# Fitting an antibody to a helix on a GIY-YIG nuclease

The surface this antibody Fv covers is built around one helix, with the loops at either end and part of a neighbouring strand. It combines exposed hydrophobic side chains with acidic and basic ones, and belongs to a GIY-YIG nuclease superfamily protein from Bacteroidota.

Target sequence: MFTVYILYSHKFNQIYIGYTSDLPNRFLSHNELATKGHTIKYRPWVIAYTEEYQSKTEAIKRENYLKSTQGRKFARDIIQEKFDSPDG

Starting antibody: VH: QVQLVQSGAEVKKPGSSVKVSCKASGYTFTNDIFSWVRQAPGQGLEYLGYILAEVGIANYNDKFKGRVTITADKSTSTAYMELSSLRSEDTAVYYCARHIVLLVNVVIEVWGQGTMVTVSS VL: DVVMTQSPLSLPVTLGQPASISCRSSQSVVDEDGYISLYWFQQRPGQSPRRLIYKVSELDSGVPDRFSGSGSGTDFTLKISRVEAEDVGVYYCMQRKQSQQTFGQGTKLEIK

Folding the sequences together gives this model.
Amino acid sequence: MFTVYILYSHKFNQIYIGYTSDLPNRFLSHNELATKGHTIKYRPWVIAYTEEYQSKTEAIKRENYLKSTQGRKFARDIIQEKFDSPDG
Amino acid sequence: QVQLVQSGAEVKKPGSSVKVSCKASGYTFTNDIFSWVRQAPGQGLEYLGYILAEVGIANYNDKFKGRVTITADKSTSTAYMELSSLRSEDTAVYYCARHIVLLVNVVIEVWGQGTMVTVSS
Amino acid sequence: DVVMTQSPLSLPVTLGQPASISCRSSQSVVDEDGYISLYWFQQRPGQSPRRLIYKVSELDSGVPDRFSGSGSGTDFTLKISRVEAEDVGVYYCMQRKQSQQTFGQGTKLEIK
């Protein structure tokens, strides 16, 4: 099982797109554990969106799409819908 | 302020299942990781697995593959651990722990009081 | 599986004296992101466990600075510079490399 995920940083208005086979651990790495990489600059992060795949190849393909211009628009639309909702 | 309250002690027969609850208060449930750890009488700590509550995605210790299920209910701020096909060696205190990501890089780990599960004929 | 081996398993200490607990992993616990997922926990008598240290040497919130962690590779150490009565309990190291989280057997610290 592979999860393709989108993180959002409210403080910096930043998105991060990745995939993992262990989302809880990867989420901790982004928010606390990692000592290098670009995501530490924009802590804290929240989960905005996930998709699950049986195949690593399919997860990588989806991640690559989400990092494209059209994929980033999709990611921003999801973030706006999830976090600009009156229901919170 | 931040508390985890677990369900009460249980006595179970071999071959049955148990489901332990862990209710959280104090902070939002949504960015938290809930971990489950057990401790057999007079023995050390053993990890069962954890869940990222916002999306309900869990990961498990391979030792318990197929017997443990970890879930979360955002509407009640409650995490659950269910262990099936119980054996006498599953007799232990079961703990939940919550890893809370606060504002500005403050991370807090809080533990529940433990739930004694006794498996006997 | 990564096996965590603690030494000693029983540690009688005189109040005010230093204490040192060793933890050795059977294989590297360096994550793919380059950090070491090594933790130390304390369990006082009759209480739930408490995290003391994460990432080898980072003190958790509210942990006194008389506690310190160090190590690299497969060898790690928890130190208490001056043992106090409240330090009685069992200490566990734990690794979280991927989903194969494992604890050491525990070291029981007692005041003699």

All structures and outcomes here are computational predictions, untested at the bench. Antibody residues carry H: or L: for the heavy or light chain and are numbered sequentially along each; unprefixed residues are the target's. Each mutant is made from, and compared with, the best design so far, the incumbent.

## H:I57H

Histidine at this CDR-H2 position ranks lower than the starting design. H:Ile57 rests against Leu23 and Thr50, where a polar ring may fit less well than an aliphatic side chain. The mutant cannot be placed reliably, so its contacts are unknown.

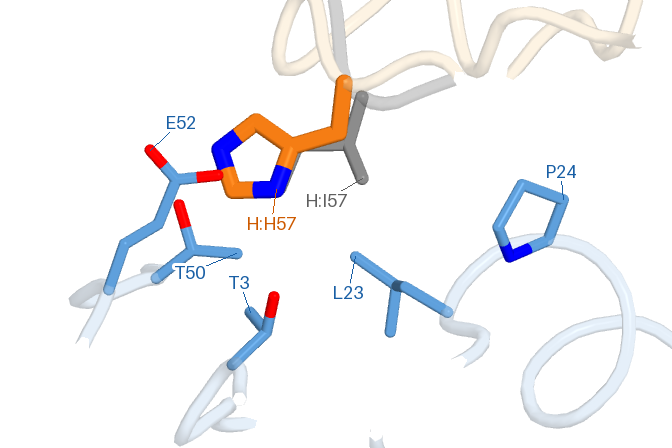
H:I57H overlaid on the earlier pose near Leu23, Thr50 and Glu52, with the old side chain gray, the new one orange and target residues blue. Each close-up shows one of several predicted models, with close polar atoms joined by dashes; a bond that most other predictions lack is treated as absent in the text.

## H:Y50F

Predicted binding is weaker with H:Y50F, also in CDR-H2. The tyrosine lies against Asp22 and Pro24 and hydrogen-bonds to Asp22. Phenylalanine lacks only the hydroxyl, making that bond the likely loss, although the mutant's pose is too uncertain to confirm it.

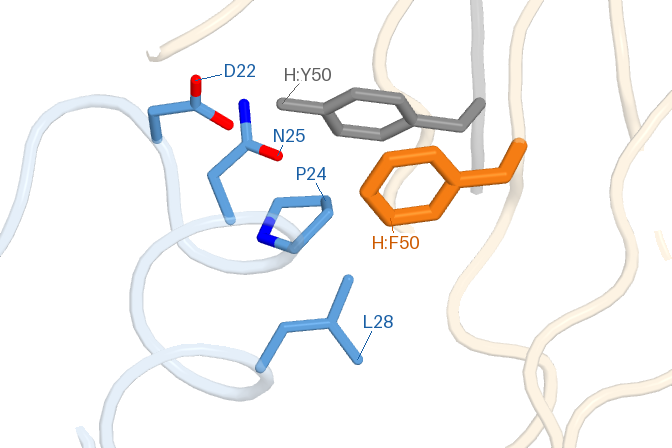
H:Y50F beside Asp22, Pro24 and Asn25.

## L:Y35T

This CDR-L1 replacement leaves the ranking about where it was. L:Tyr35 spans Ser29, Leu33 and Ala34; threonine reaches only Leu33, but adds a hydrogen bond to its backbone. That bond may offset the lost packing. The starting design remains the incumbent.

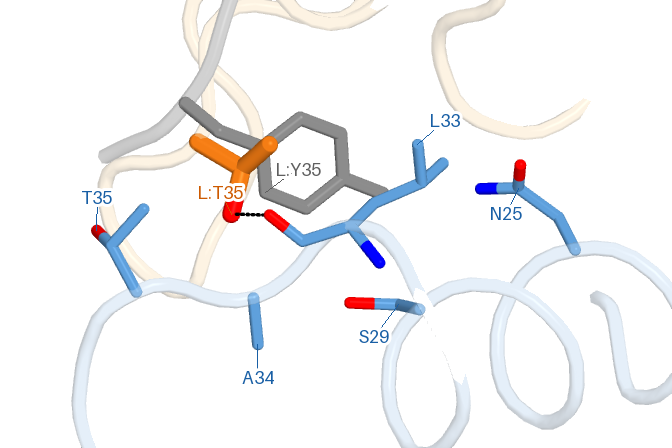
L:Y35T with Ser29, Leu33 and Ala34.

## H:I33M

Methionine in CDR-H1 ranks about level with isoleucine and is not kept. H:Ile33 touches Pro24 and Leu28 on the helix, while H:Met33 retains only Pro24. New contacts elsewhere, H:Asn31 with Phe27 and L:Arg96 with Asn25, perhaps compensate.

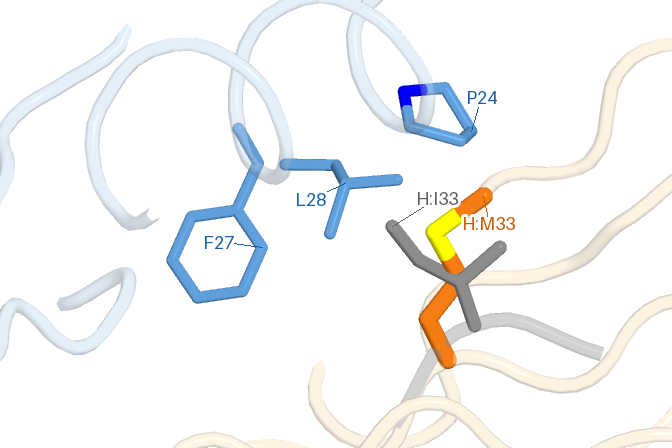
H:I33M next to Pro24, Phe27 and Leu28.

## L:R96E

Reversing this CDR-L3 charge lowers the ranking. L:Arg96 only grazes Asn25 and Leu28, and the mutant has no dependable pose, so direct contacts do not explain the drop.

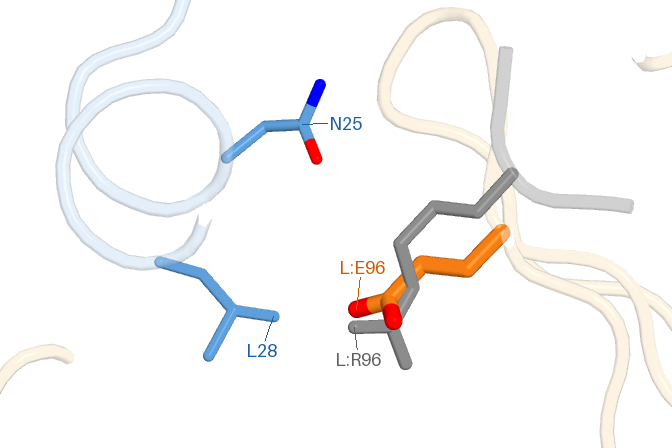
L:R96E near Asn25 and Leu28.

## L:Y54S

The framework replacement L:Y54S makes little difference, and the incumbent stays. The tyrosine leans on Glu32, which serine scarcely reaches, suggesting that this packing contributes little.

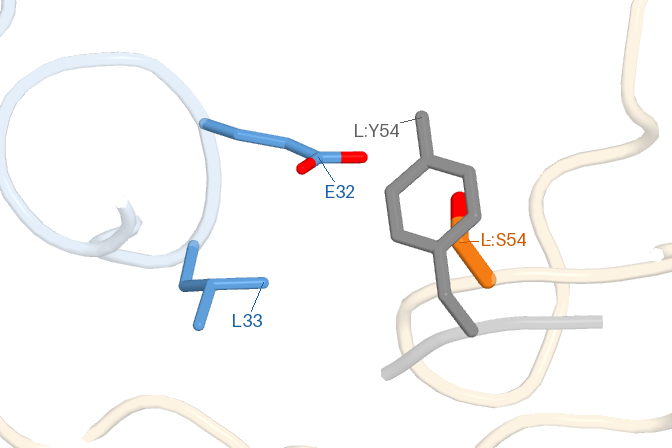
L:Y54S alongside Glu32 and Leu33.

## L:Q101W

With L:Q101W in CDR-L3, predicted binding is stronger, and this mutant becomes the incumbent. Glutamine has no persistent contact with the target. Tryptophan lies against Asn25 and Leu28 and hydrogen-bonds to Asn25. The indole probably suits this half-polar, half-hydrophobic patch because it offers both a broad face and an NH donor. The heavy chain adjusts too: among other shifts, H:Ile57 meets Pro24 and H:Val55 leaves Thr50.

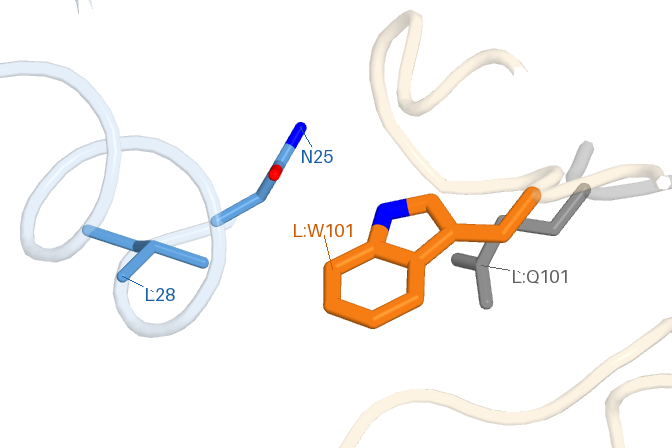
L:Q101W with Asn25 and Leu28.

## L:K55W

Tryptophan in CDR-L2 ranks about the same as the new incumbent, so lysine stays. L:Lys55 touches Leu33 and Thr35 and sits near the similarly charged Arg43. Tryptophan removes that pairing and covers Glu32, Leu33 and Ala34. Meanwhile L:Tyr35 trades its His30 hydrogen bond for one to the Lys36 backbone, and L:Tyr54 leaves Glu32. Gains and losses appear to cancel.

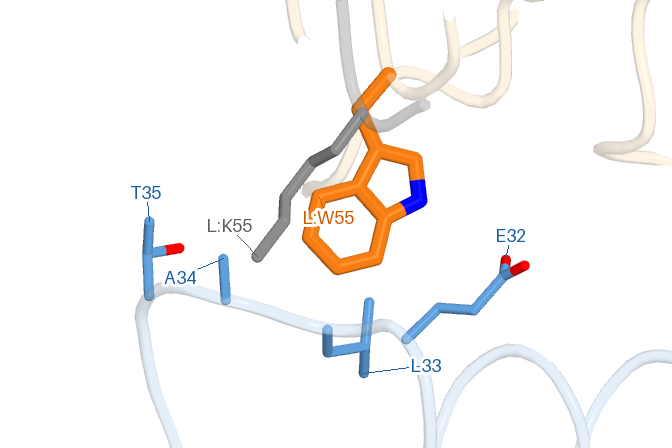
L:K55W beside Glu32, Leu33, Ala34 and Thr35.

## H:I33V

H:I33V ranks far higher and joins L:Q101W in the incumbent. Valine touches Pro24 and Leu28 just as isoleucine does, and the only other change is that H:Ile57 leaves Pro24, so the contacts do not account for so large a gain. Possibly space is tight, and dropping one carbon lets CDR-H1 settle more comfortably against the helix.

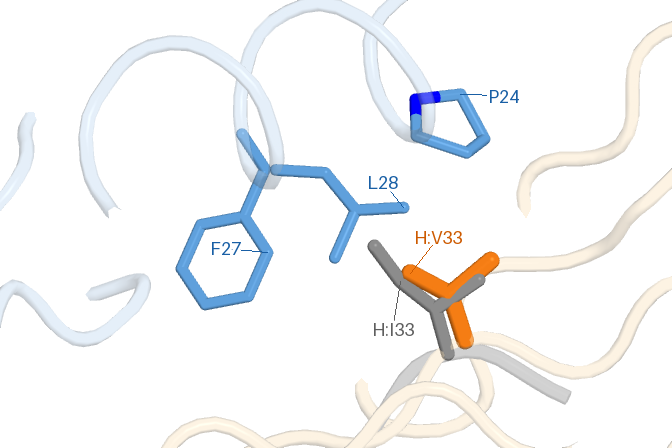
H:I33V near Pro24, Phe27 and Leu28.

## L:R96Y

Predicted binding is far weaker for L:R96Y. In the incumbent, the backbone of L:Arg96 hydrogen-bonds to Asn25. Tyrosine instead rests on Asn25 and bonds to Asp22. Farther away, L:Tyr39 loses its bond to Glu32, L:Tyr35 loses Leu33 and Thr39, and L:Asp60 comes near the like charge of Glu32. Since glutamate also ranks lower here, arginine may help position the light chain as a whole.

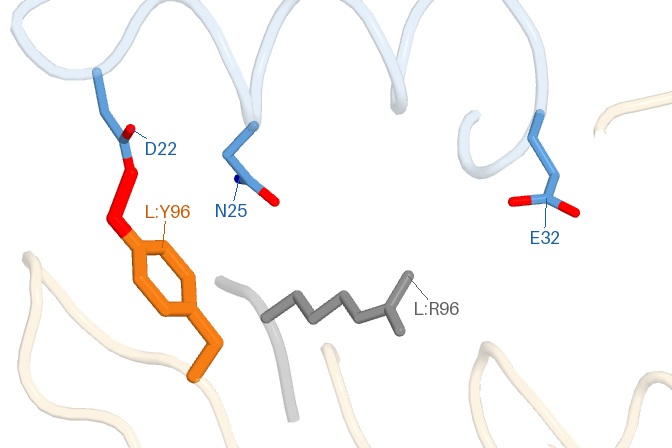
L:R96Y with Asp22, Asn25 and Glu32.

## L:W101R

Arginine in place of the CDR-L3 tryptophan ranks far lower. It still hydrogen-bonds to Asn25, but the packing against Asn25 and Leu28 disappears, as do the L:Tyr35 bonds to His30 and Thr39. A donor alone seems insufficient without the ring's contact surface.

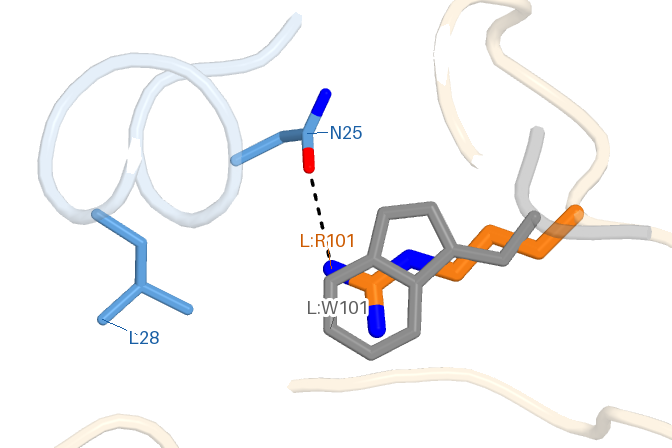
L:W101R next to Asn25 and Leu28.

## L:Y35D

The L:Y35D mutant roughly ties with the incumbent and is not carried forward. Tyrosine here covers Ser29, His30, Leu33 and Ala34, bonding to His30 and Thr39. Aspartate contacts Leu33, Ala34 and Thr35, bonding to the Thr35 side chain and backbone, while L:Glu32 gains a salt bridge to Arg26. As with threonine, new polar contacts apparently make up for the ring.

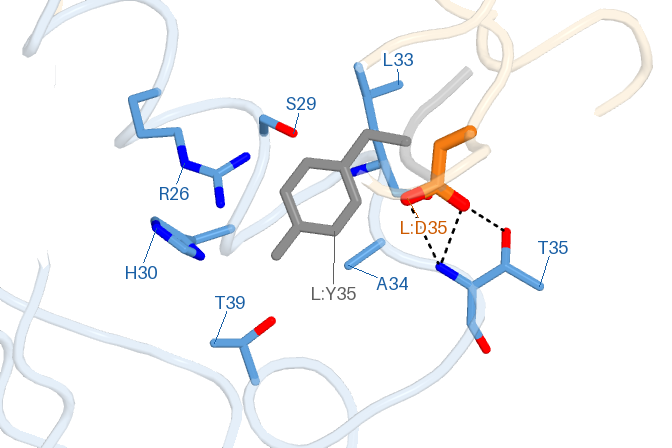
L:Y35D among Ser29, His30, Leu33, Ala34, Thr35 and Thr39.

## L:W101H

L:W101H weakens predicted binding. The smaller ring merely brushes Asp22 and Asn25, giving up tryptophan's hydrogen bond and packing. L:Arg96 picks up Asn25 and Leu28, and the L:Ser99 backbone bonds to Asp22, but these seem not to replace the indole.

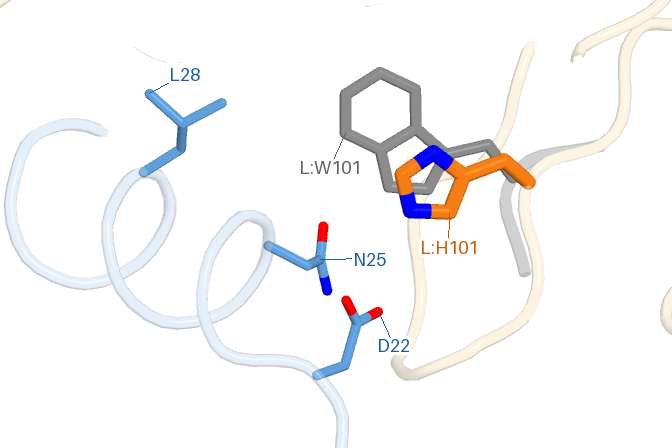
L:W101H near Asp22, Asn25 and Leu28.

## L:K55W with H:Val33 present

Made on the current incumbent, L:K55W ranks lower. Lysine's contacts with Leu33 and Thr35 give way to tryptophan's with Glu32 and Ala34, this time without Leu33. L:Tyr35 also loses Leu33 and its bonds to His30 and Thr39, gaining only packing against Lys36. Earlier it found a substitute hydrogen bond, which may be why the same replacement was neutral then.

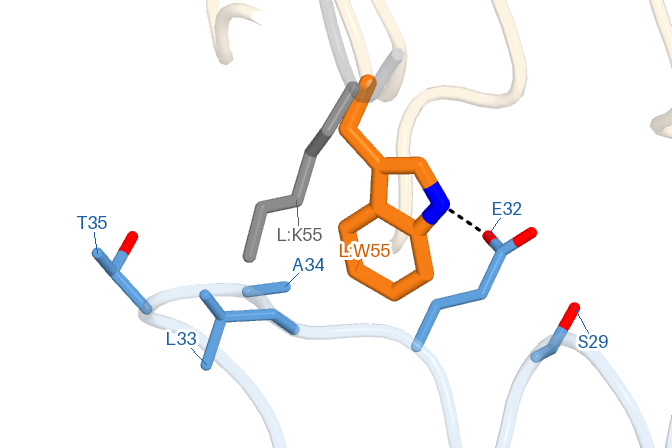
L:K55W with Glu32, Leu33, Ala34 and Thr35.

## H:V33F

The ranking falls steeply with H:V33F. Phenylalanine has valine's partners, Pro24 and Leu28, but the surrounding interface rearranges. H:Asn59 loses its packing against Asp22, H:Val101 moves from Phe27 to Pro44, and H:Ile57 returns to Pro24. This is consistent with a cramped site where extra bulk displaces neighbouring loops.

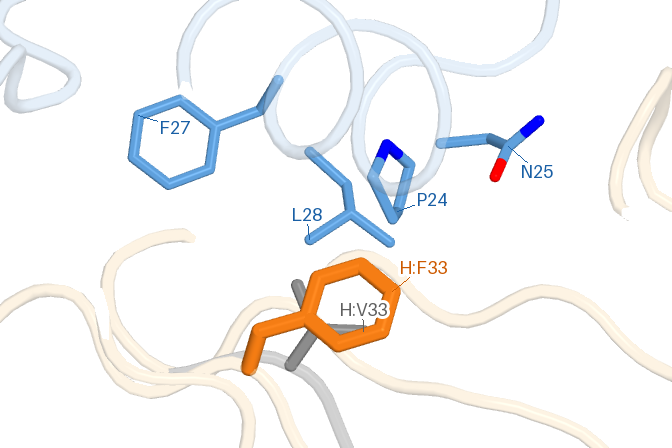
H:V33F beside Pro24, Phe27 and Leu28.

## H:N105G

Glycine at this CDR-H3 position ranks higher and is kept. H:Asn105 lies against Arg43, whereas glycine only skims Asn31, Arg43 and Pro44. The new contacts appear in CDR-L3: L:Gln98 bonds to Ser21 and touches Asp22, and the L:Ser99 backbone bonds to Asp22. Removing the side chain, or loosening the loop, may let the Fv seat better at the start of the helix.

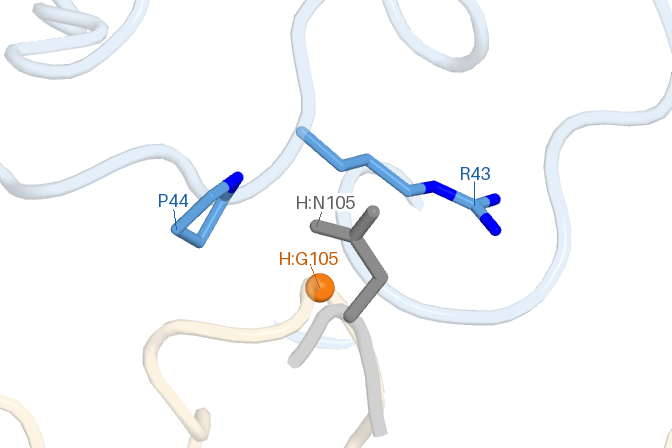
H:N105G next to Arg43 and Pro44.

## H:I33V, H:N105G and L:Q101W together

The best design carries these three replacements. It ranks far higher than the starting antibody, and its interface is predicted with confidence.

Final antibody: VH: QVQLVQSGAEVKKPGSSVKVSCKASGYTFTNDVFSWVRQAPGQGLEYLGYILAEVGIANYNDKFKGRVTITADKSTSTAYMELSSLRSEDTAVYYCARHIVLLVGVVIEVWGQGTMVTVSS VL: DVVMTQSPLSLPVTLGQPASISCRSSQSVVDEDGYISLYWFQQRPGQSPRRLIYKVSELDSGVPDRFSGSGSGTDFTLKISRVEAEDVGVYYCMQRKQSQWTFGQGTKLEIK

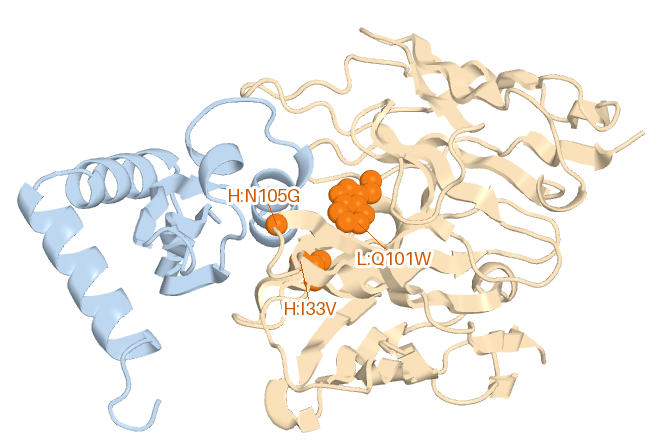
The final complex, with the target pale blue, the antibody pale orange and the replacements H:I33V, H:N105G and L:Q101W as orange spheres.

## What this target wants from a binder

The predictions favor a close fit around Pro24, Asn25 and Leu28. That means a small hydrophobic side chain at H:33, where valine does best of those tried, and a large aromatic donor at L:101, where tryptophan supplies both packing and a hydrogen bond. They also favor the H:Tyr50 hydroxyl facing Asp22, aliphatic H:Ile57 against Leu23, arginine at L:96 and glycine at H:105.

Around this core, the modelled interface places H:Leu52 against Leu23, Pro24, Phe27 and Ile47. Salt bridges join H:Glu54 to Lys82, L:Asp31 and L:Asp33 to Arg26, and L:Arg51 to Glu32, although no mutant tests these antibody positions. There is some latitude at L:35 and L:54, which tolerate smaller polar residues.

The predictions argue against added bulk at H:33, phenylalanine at H:50, histidine at H:57, glutamate or tyrosine at L:96, and arginine or histidine in place of L:Trp101. Tryptophan at L:55 is neutral at best, and once H:Val33 is present the predictions favor keeping lysine.